# A nanobody against an HSP20-like domain, swap by swap

We start with a nanobody that sits against the strands of its target, an ArsA HSP20-like domain-containing protein from Sulfolobaceae, and holds on mainly through CDR3.

The starting nanobody: EVQLVESGGGLVQAGGSLRLFCAASGFTDTYYILAWLRQAPGKRREWVADISRSGSAKYADSVKDRFTISRDNAKNTVSLQMNSLKPEDTAIYFCARSYVSVGPDDDDIDGAYNYWGQGTQVTVSS

The target: MPAFRDLDELIKNLIKKEEEKLRRIEEEFEKEFKGFSSPLYSFRETDESYEYLIDMPKANLSTLKVESRPRKLYIACKTKDGKEYRLNITLPEDADPATMDVSKAKWLLKVTIKKRK

Predicted structure:
Amino acid sequence: MPAFRDLDELIKNLIKKEEEKLRRIEEEFEKEFKGFSSPLYSFRETDESYEYLIDMPKANLSTLKVESRPRKLYIACKTKDGKEYRLNITLPEDADPATMDVSKAKWLLKVTIKKRK
Amino acid sequence: EVQLVESGGGLVQAGGSLRLFCAASGFTDTYYILAWLRQAPGKRREWVADISRSGSAKYADSVKDRFTISRDNAKNTVSLQMNSLKPEDTAIYFCARSYVSVGPDDDDIDGAYNYWGQGTQVTVSS
Repeated sequence: MPAFRDLDELIKNLIKKEEEKLRRIEEEFEKEFKGFSSPLYSFRETDESYEYLIDMPKANLSTLKVESRPRKLYIACKTKDGKEYRLNITLPEDADPATMDVSKAKWLLKVTIKKRK
Repeated sequence: EVQLVESGGGLVQAGGSLRLFCAASGFTDTYYILAWLRQAPGKRREWVADISRSGSAKYADSVKDRFTISRDNAKNTVSLQMNSLKPEDTAIYFCARSYVSVGPDDDDIDGAYNYWGQGTQVTVSS
């Protein structure tokens, strides 16, 4: 048995395990659905912010949806040939979604989120 | 659902000023860009300015220093203060929404916006 010392620690471990299961389910869903593509992205941290560069060739940006949830960034966008990009990113704990800024250069989407002070 | 309604257009003499307003309703998203675009007769629609929810504004070079975009998140409105107007500013001005800032050098300007207003006419007489 793992060494649980009290009830509070057991509850925290159960919550953590459930969050990990949900994350795995989301990842499997993203990979296993036909017609969906997970776009390539890169991640960079600066002193003040987190930056995501997301490569979505042939994206139809009028169908782009960007949502922030606590600690999550969801991106969905259809392509011009009828397929769909989907991406679910877990944000760092100190990312502030209210500061999110989204820009593009041709087919590259740049998402910048500042750190909380 | 989502609606964008422009107002404030009209006829003005060169050198004059106008302020355009756009009222947005039906928005439930936590993030979006609001923009002004314009289309002169016989020309392609061009990007004029946009502004993020955090207040970061960008302008086309042709209007920089003359136009100011402003946004009120509580009222879901965006405005465009247009000073020192020139006859070449004559166009139908559209309010539009996207999830991404497009900028002046994008070849596919119209393809980034998912909602559009009906437009308001601005006419600058010489």

Numbering runs sequentially along each chain, with no antibody scheme. In CDR3, Tyr99 lies along target residues 64 to 66, and Val100 nestles among the target's Leu64, Val102 and Leu109. Binder Ser101 and Gly111 make backbone hydrogen bonds, while Asp106 and Asp108 pair with target Lys104 and Lys80. From CDR1, Tyr31 covers target residues 100 to 102.

Every structure and outcome we discuss is a computational prediction, assessed at the interface and never measured. Each design is made from, and compared with, the best so far, which we call the template.

## 1. Ser54Phe, Ser56Lys and Tyr99His

We make three swaps, Ser54Phe, Ser56Lys and Tyr99His, and the modelled interaction gets stronger. Neither CDR2 serine has a steady partner, whereas Phe54 rests on target Pro97, Ala98 and Met100, and Lys56 forms a salt bridge with target Asp101, as binder Lys58 now does too. His99 gives up packing against target Val66 and hydrogen-bonds to the Leu64 backbone, and the bridge to target Lys80 is lost. We cannot divide the credit here, and all three swaps enter the template.

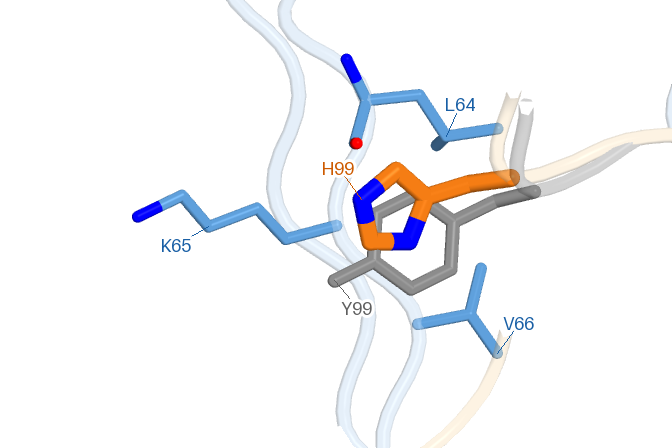
Tyr99His, with the old side chain in gray, the new one in orange, and target Leu64, Lys65 and Val66 in blue. The close-ups each come from a single predicted structure, whose polar contacts are dashed; the description keeps to bonds found in a majority of the models.

## 2. Asn114Asp

Asn114Asp, in CDR3, scores above the template and is carried forward. The asparagine's hydrogen bond to the target's Ser62 backbone disappears, as do the Lys56 salt bridge and Phe54's contact with target Pro97. Those losses don't explain a gain, though a negative charge may suit the nearby target Lys65.

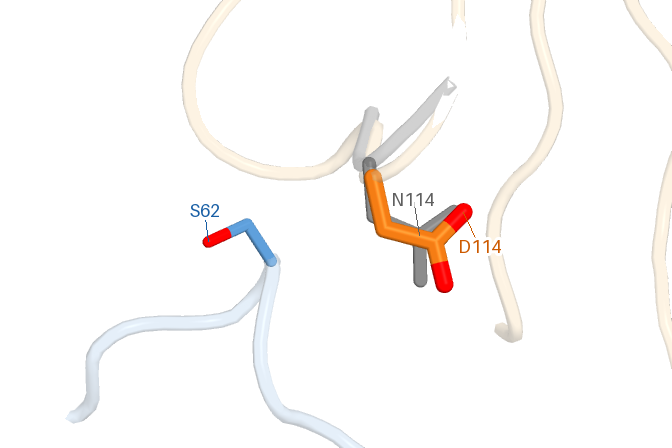
Asn114Asp beside target Ser62.

## 3. Phe54Leu, Asp108Asn and Tyr113Phe

With Phe54Leu, Asp108Asn and Tyr113Phe, the nanobody is far less likely to bind, by the model. In the template, Phe54 leans on target Ala98, while the two CDR3 residues only graze target Lys80 and Ser62. The variant cannot be placed reliably, so we have no new contacts to read.

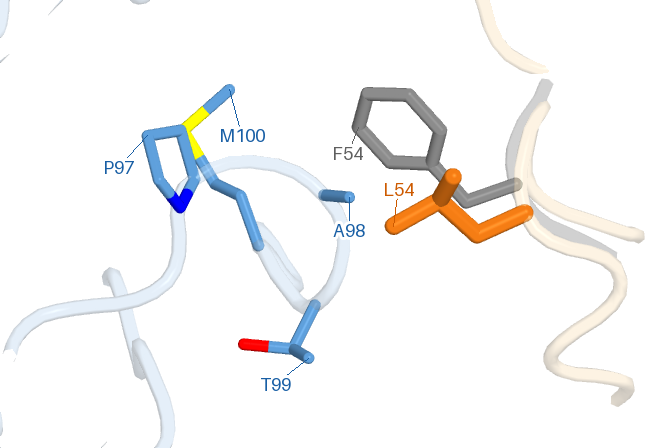
Phe54Leu, laid onto the earlier design's pose, near target Pro97 to Met100.

## 4. Phe54Leu

Phe54Leu alone is expected to hurt badly. The leucine meets target Thr99 instead of Ala98, and restored salt bridges to target Asp101 and Lys80 don't compensate. Perhaps a flat ring fits this patch better than a branched chain. This swap could account for much of the previous loss.

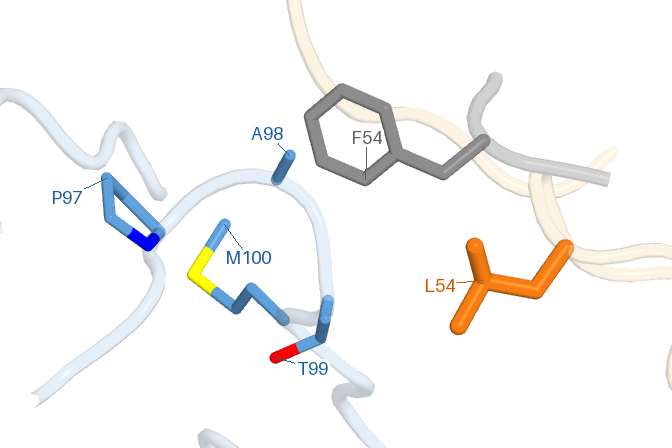
Phe54Leu against target Pro97, Ala98, Thr99 and Met100.

## 5. Phe54Gly

Now we remove the side chain with Phe54Gly, and the design scores below the template. Glycine hardly reaches target Ala98. The drop is smaller than with leucine, which suggests that an ill-fitting side chain can cost more than an absent one.

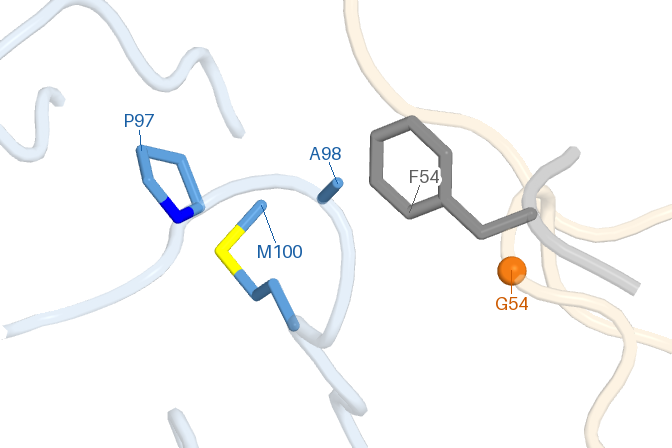
Phe54Gly near target Pro97, Ala98 and Met100.

## 6. Tyr31Leu

Over in CDR1, Tyr31Leu makes the modelled interaction much weaker. Tyrosine lies against target Met100 and Val102 and hydrogen-bonds to the latter's backbone. Leucine abandons both for target Glu67 and Ser68, probably poorer company for a hydrophobic side chain.

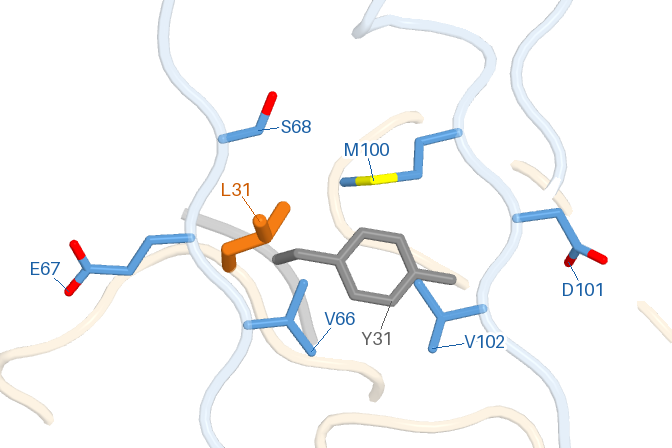
Tyr31Leu with target Val66 to Ser68 and Met100 to Val102.

## 7. Phe54Met, Lys56Tyr and Val102Ile

Together, Phe54Met, Lys56Tyr and Val102Ile score far below the template. Methionine keeps target Ala98 and adds Thr99, but Tyr56 only skims target Asp101, where lysine sits snugly. The binder's own residue 102, in CDR3, leaves target Lys104 and just brushes Leu61. Any of the three could be responsible.

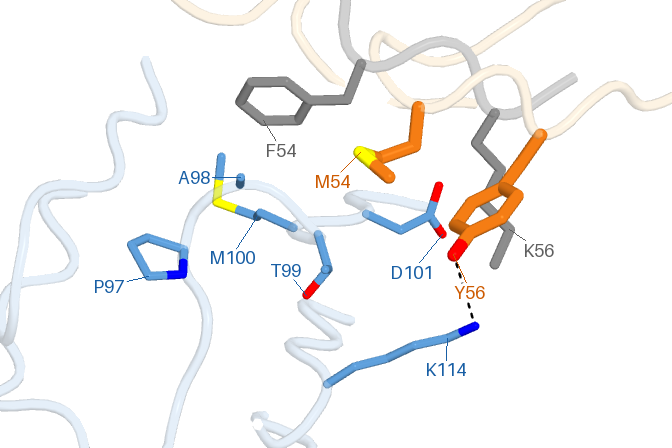
Phe54Met and Lys56Tyr with target Pro97 to Asp101 and Lys114.

## 8. Ile33Val

Ile33Val leaves the modelled interaction about the same. This CDR1 isoleucine makes only glancing contact with target Val102, and the shorter valine has no steady partner, so there seems little to lose. We keep the template.

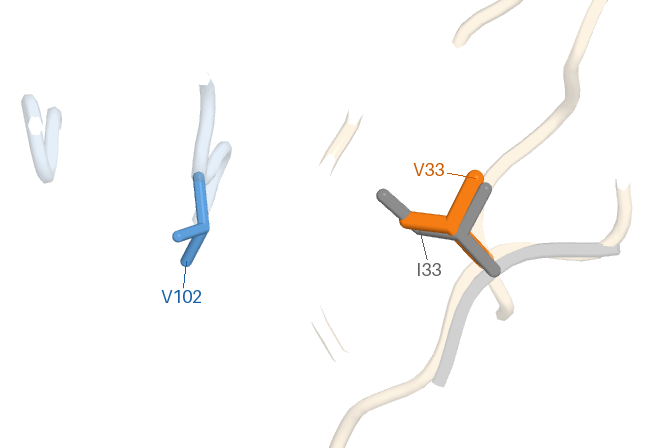
Ile33Val near target Val102.

## 9. Val100Ala

Trimming CDR3 with Val100Ala is expected to hurt. Alanine still touches target residues 102 to 104 but falls short of Leu64 and Leu109, so valine's two methyl groups probably matter for filling that hydrophobic space. Next door, binder His99, which in the template now bonds to the target's Val66 backbone, switches back to Leu64.

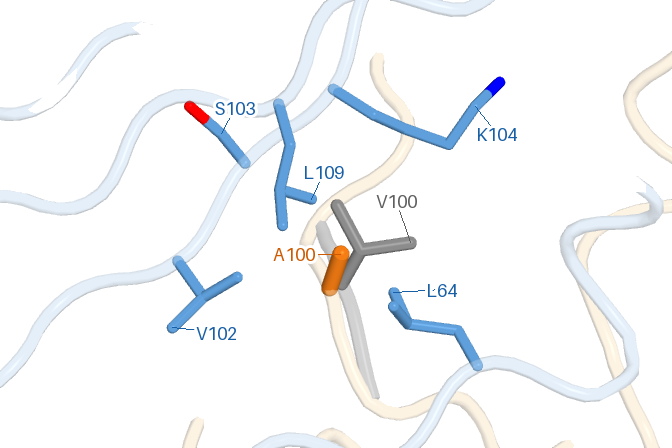
Val100Ala among target Leu64, Val102, Ser103, Lys104 and Leu109.

## 10. Tyr31Phe

With Tyr31Phe, the design is more likely to bind, by the model. Losing the hydroxyl removes the hydrogen bond to target Val102, but the ring stays against Met100 and Val102 and adds Val66. Taken with the leucine result, this suggests that the hydrophobic patch rewards the aromatic ring itself. Phe31 joins the template.

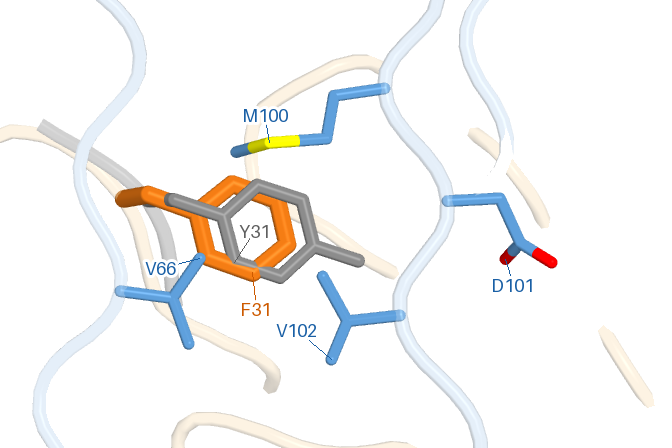
Tyr31Phe with target Val66, Met100, Asp101 and Val102.

## 11. Asp106Glu

Asp106Glu scores about level with the template, so aspartate stays. Either acid at this CDR3 position pairs with target Lys104. Binder Ser101 loses its backbone bond to that lysine while Ala112 gains contact with target Leu61, and the two changes may cancel.

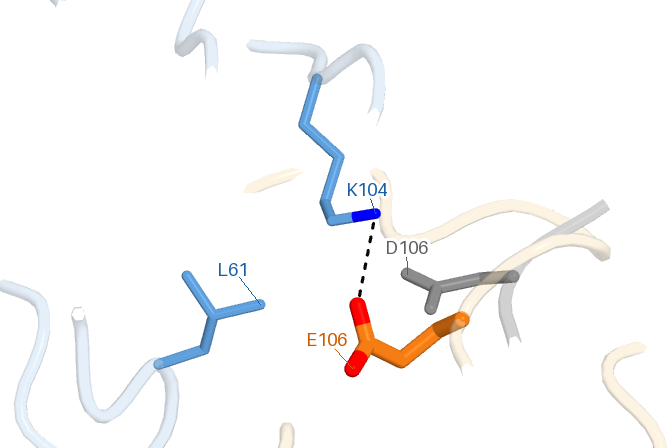
Asp106Glu with target Leu61 and Lys104.

## 12. Asp114Leu

Asp114Leu makes binding far less likely, by the model. The aspartate only brushes target Ser62 and Lys65, yet with leucine no dependable arrangement emerges. Such light contacts don't explain the size of the loss; a polar residue may support CDR3's shape or the local charge balance.

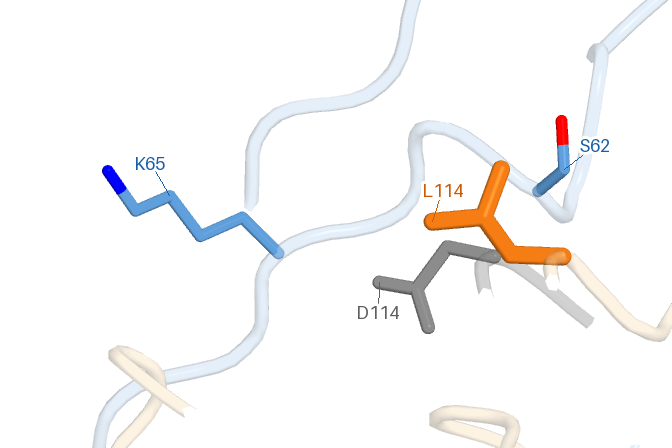
Asp114Leu near target Ser62 and Lys65.

## 13. Phe54Ser

We restore the original serine with Phe54Ser, and the modelled interaction gets weaker. Like glycine, serine scarcely reaches target Ala98, and the returning Lys56 salt bridge doesn't make up the difference. That supports a role for the ring in our first design's gain.

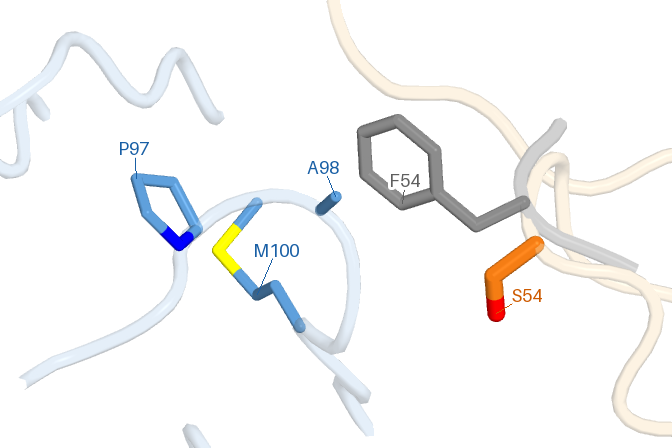
Phe54Ser beside target Pro97, Ala98 and Met100.

## 14. Phe54Ile

Phe54Ile scores below the template. Isoleucine trades target Ala98 for Thr99, just as leucine does, so hydrophobicity alone seems insufficient at this CDR2 position.

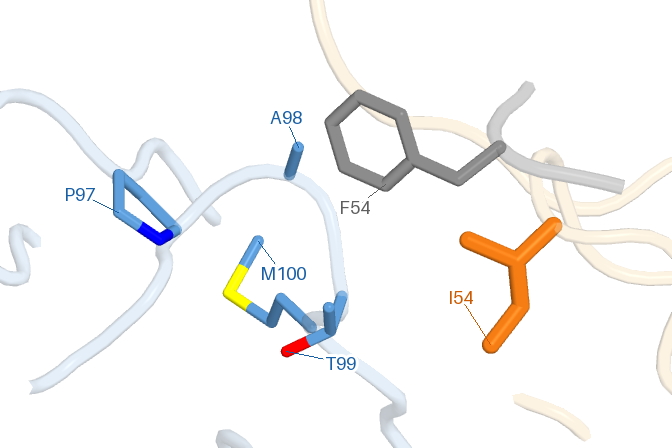
Phe54Ile with target Pro97, Ala98, Thr99 and Met100.

## 15. Thr30Gly, Ser101Val and Gly111Glu

Combining Thr30Gly, Ser101Val and Gly111Glu is expected to hurt a great deal. In the template, CDR1's Thr30 grazes target Glu67, Ser101 pairs backbones with target Val102 and Lys104, and Gly111 does so with target Ser62. The variant finds no convincing position on the target. Bulkier side chains may disturb those pairings, but we cannot single out one swap.

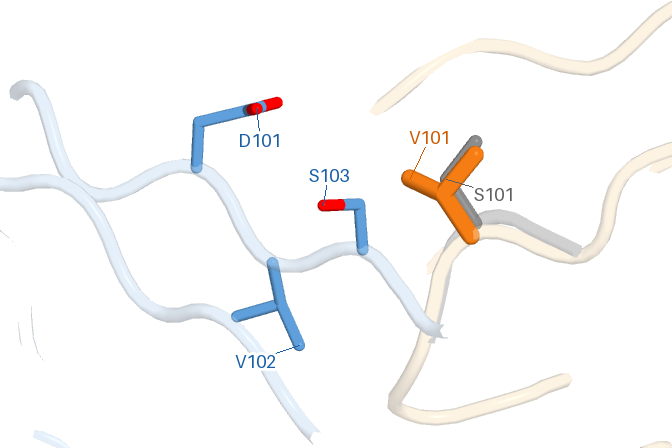
Ser101Val beside target Asp101, Val102 and Ser103.

## 16. Phe54Ser, Lys56Arg and Ser101Thr

Phe54Ser, Lys56Arg and Ser101Thr leave the modelled interaction much weaker. Arginine gains a salt bridge to target Asp101, but packing against target Ala98 fades, and threonine keeps the backbone bond to target Val102 while losing the one to Lys104. Phe54Ser alone costs less, so one or both of the other swaps probably add to the damage.

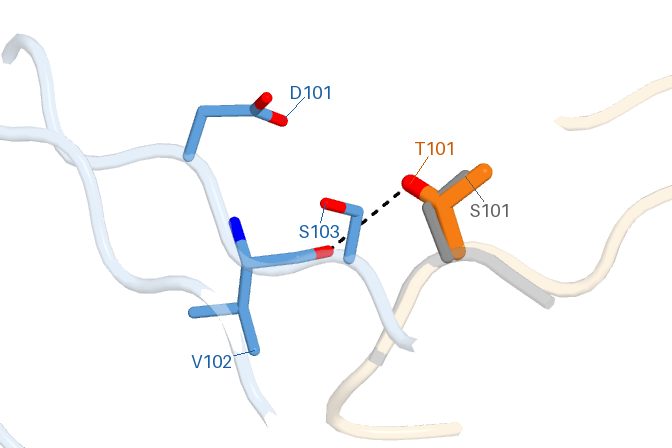
Ser101Thr beside target Asp101, Val102 and Ser103.

## 17. Ile33Met

With Ile33Met, the nanobody is less likely to bind, by the model. Methionine loses the faint touch on target Val102, although the binder gains a hydrogen bond to target Ser68 and a salt bridge to Asp101. The contacts offer no clear explanation.

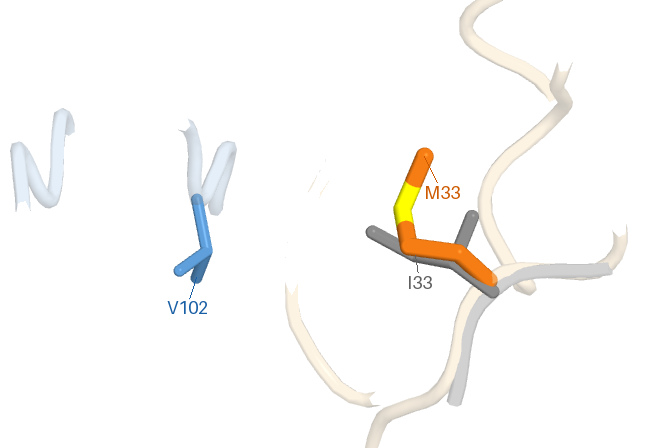
Ile33Met near target Val102.

## What this target wants

The best overall is design 10, which scores far above the start and has a confidently predicted interface. It carries Tyr31Phe, Ser54Phe, Ser56Lys, Tyr99His and Asn114Asp.

Its sequence: EVQLVESGGGLVQAGGSLRLFCAASGFTDTFYILAWLRQAPGKRREWVADISRFGKAKYADSVKDRFTISRDNAKNTVSLQMNSLKPEDTAIYFCARSHVSVGPDDDDIDGAYDYWGQGTQVTVSS

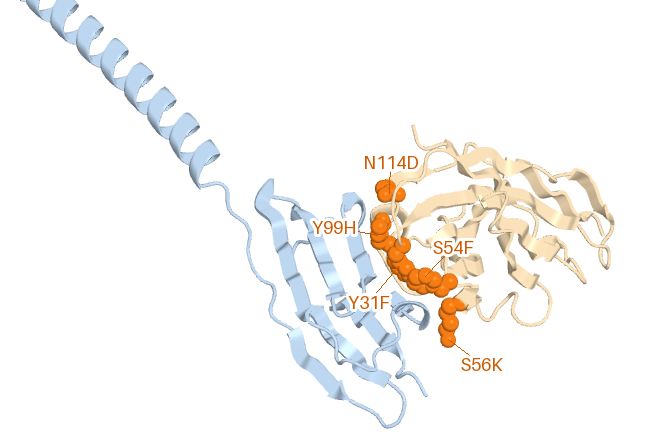
The final complex, with the target in pale blue, the binder in pale orange, and side chains that differ from the start as orange spheres.

The predictions favor a CDR3 that lies along the target's strands, with valine at 100 reaching target Leu64 and Leu109, and His99, Ser101 and Gly111 hydrogen-bonding to the target's backbone. They also favor two phenylalanines: binder 31 on target Val66, Met100 and Val102, and binder 54 on target Ala98. Around this core, either acid serves at binder 106 opposite target Lys104, and aspartate is the preferred residue of those tried at binder 114. Binder Asp29 and Lys58 pair with target Lys65 and Asp101, though no swap tests them.

The predictions argue against small or aliphatic replacements for either ring, alanine at binder 100, leucine at 114 and methionine at 33. Extra bulk at binder 101 and 111 looks risky too, though we see it only in combinations. And be wary of judging by salt bridges: the one from binder 56 to target Asp101 reappears in many designs that score below their template.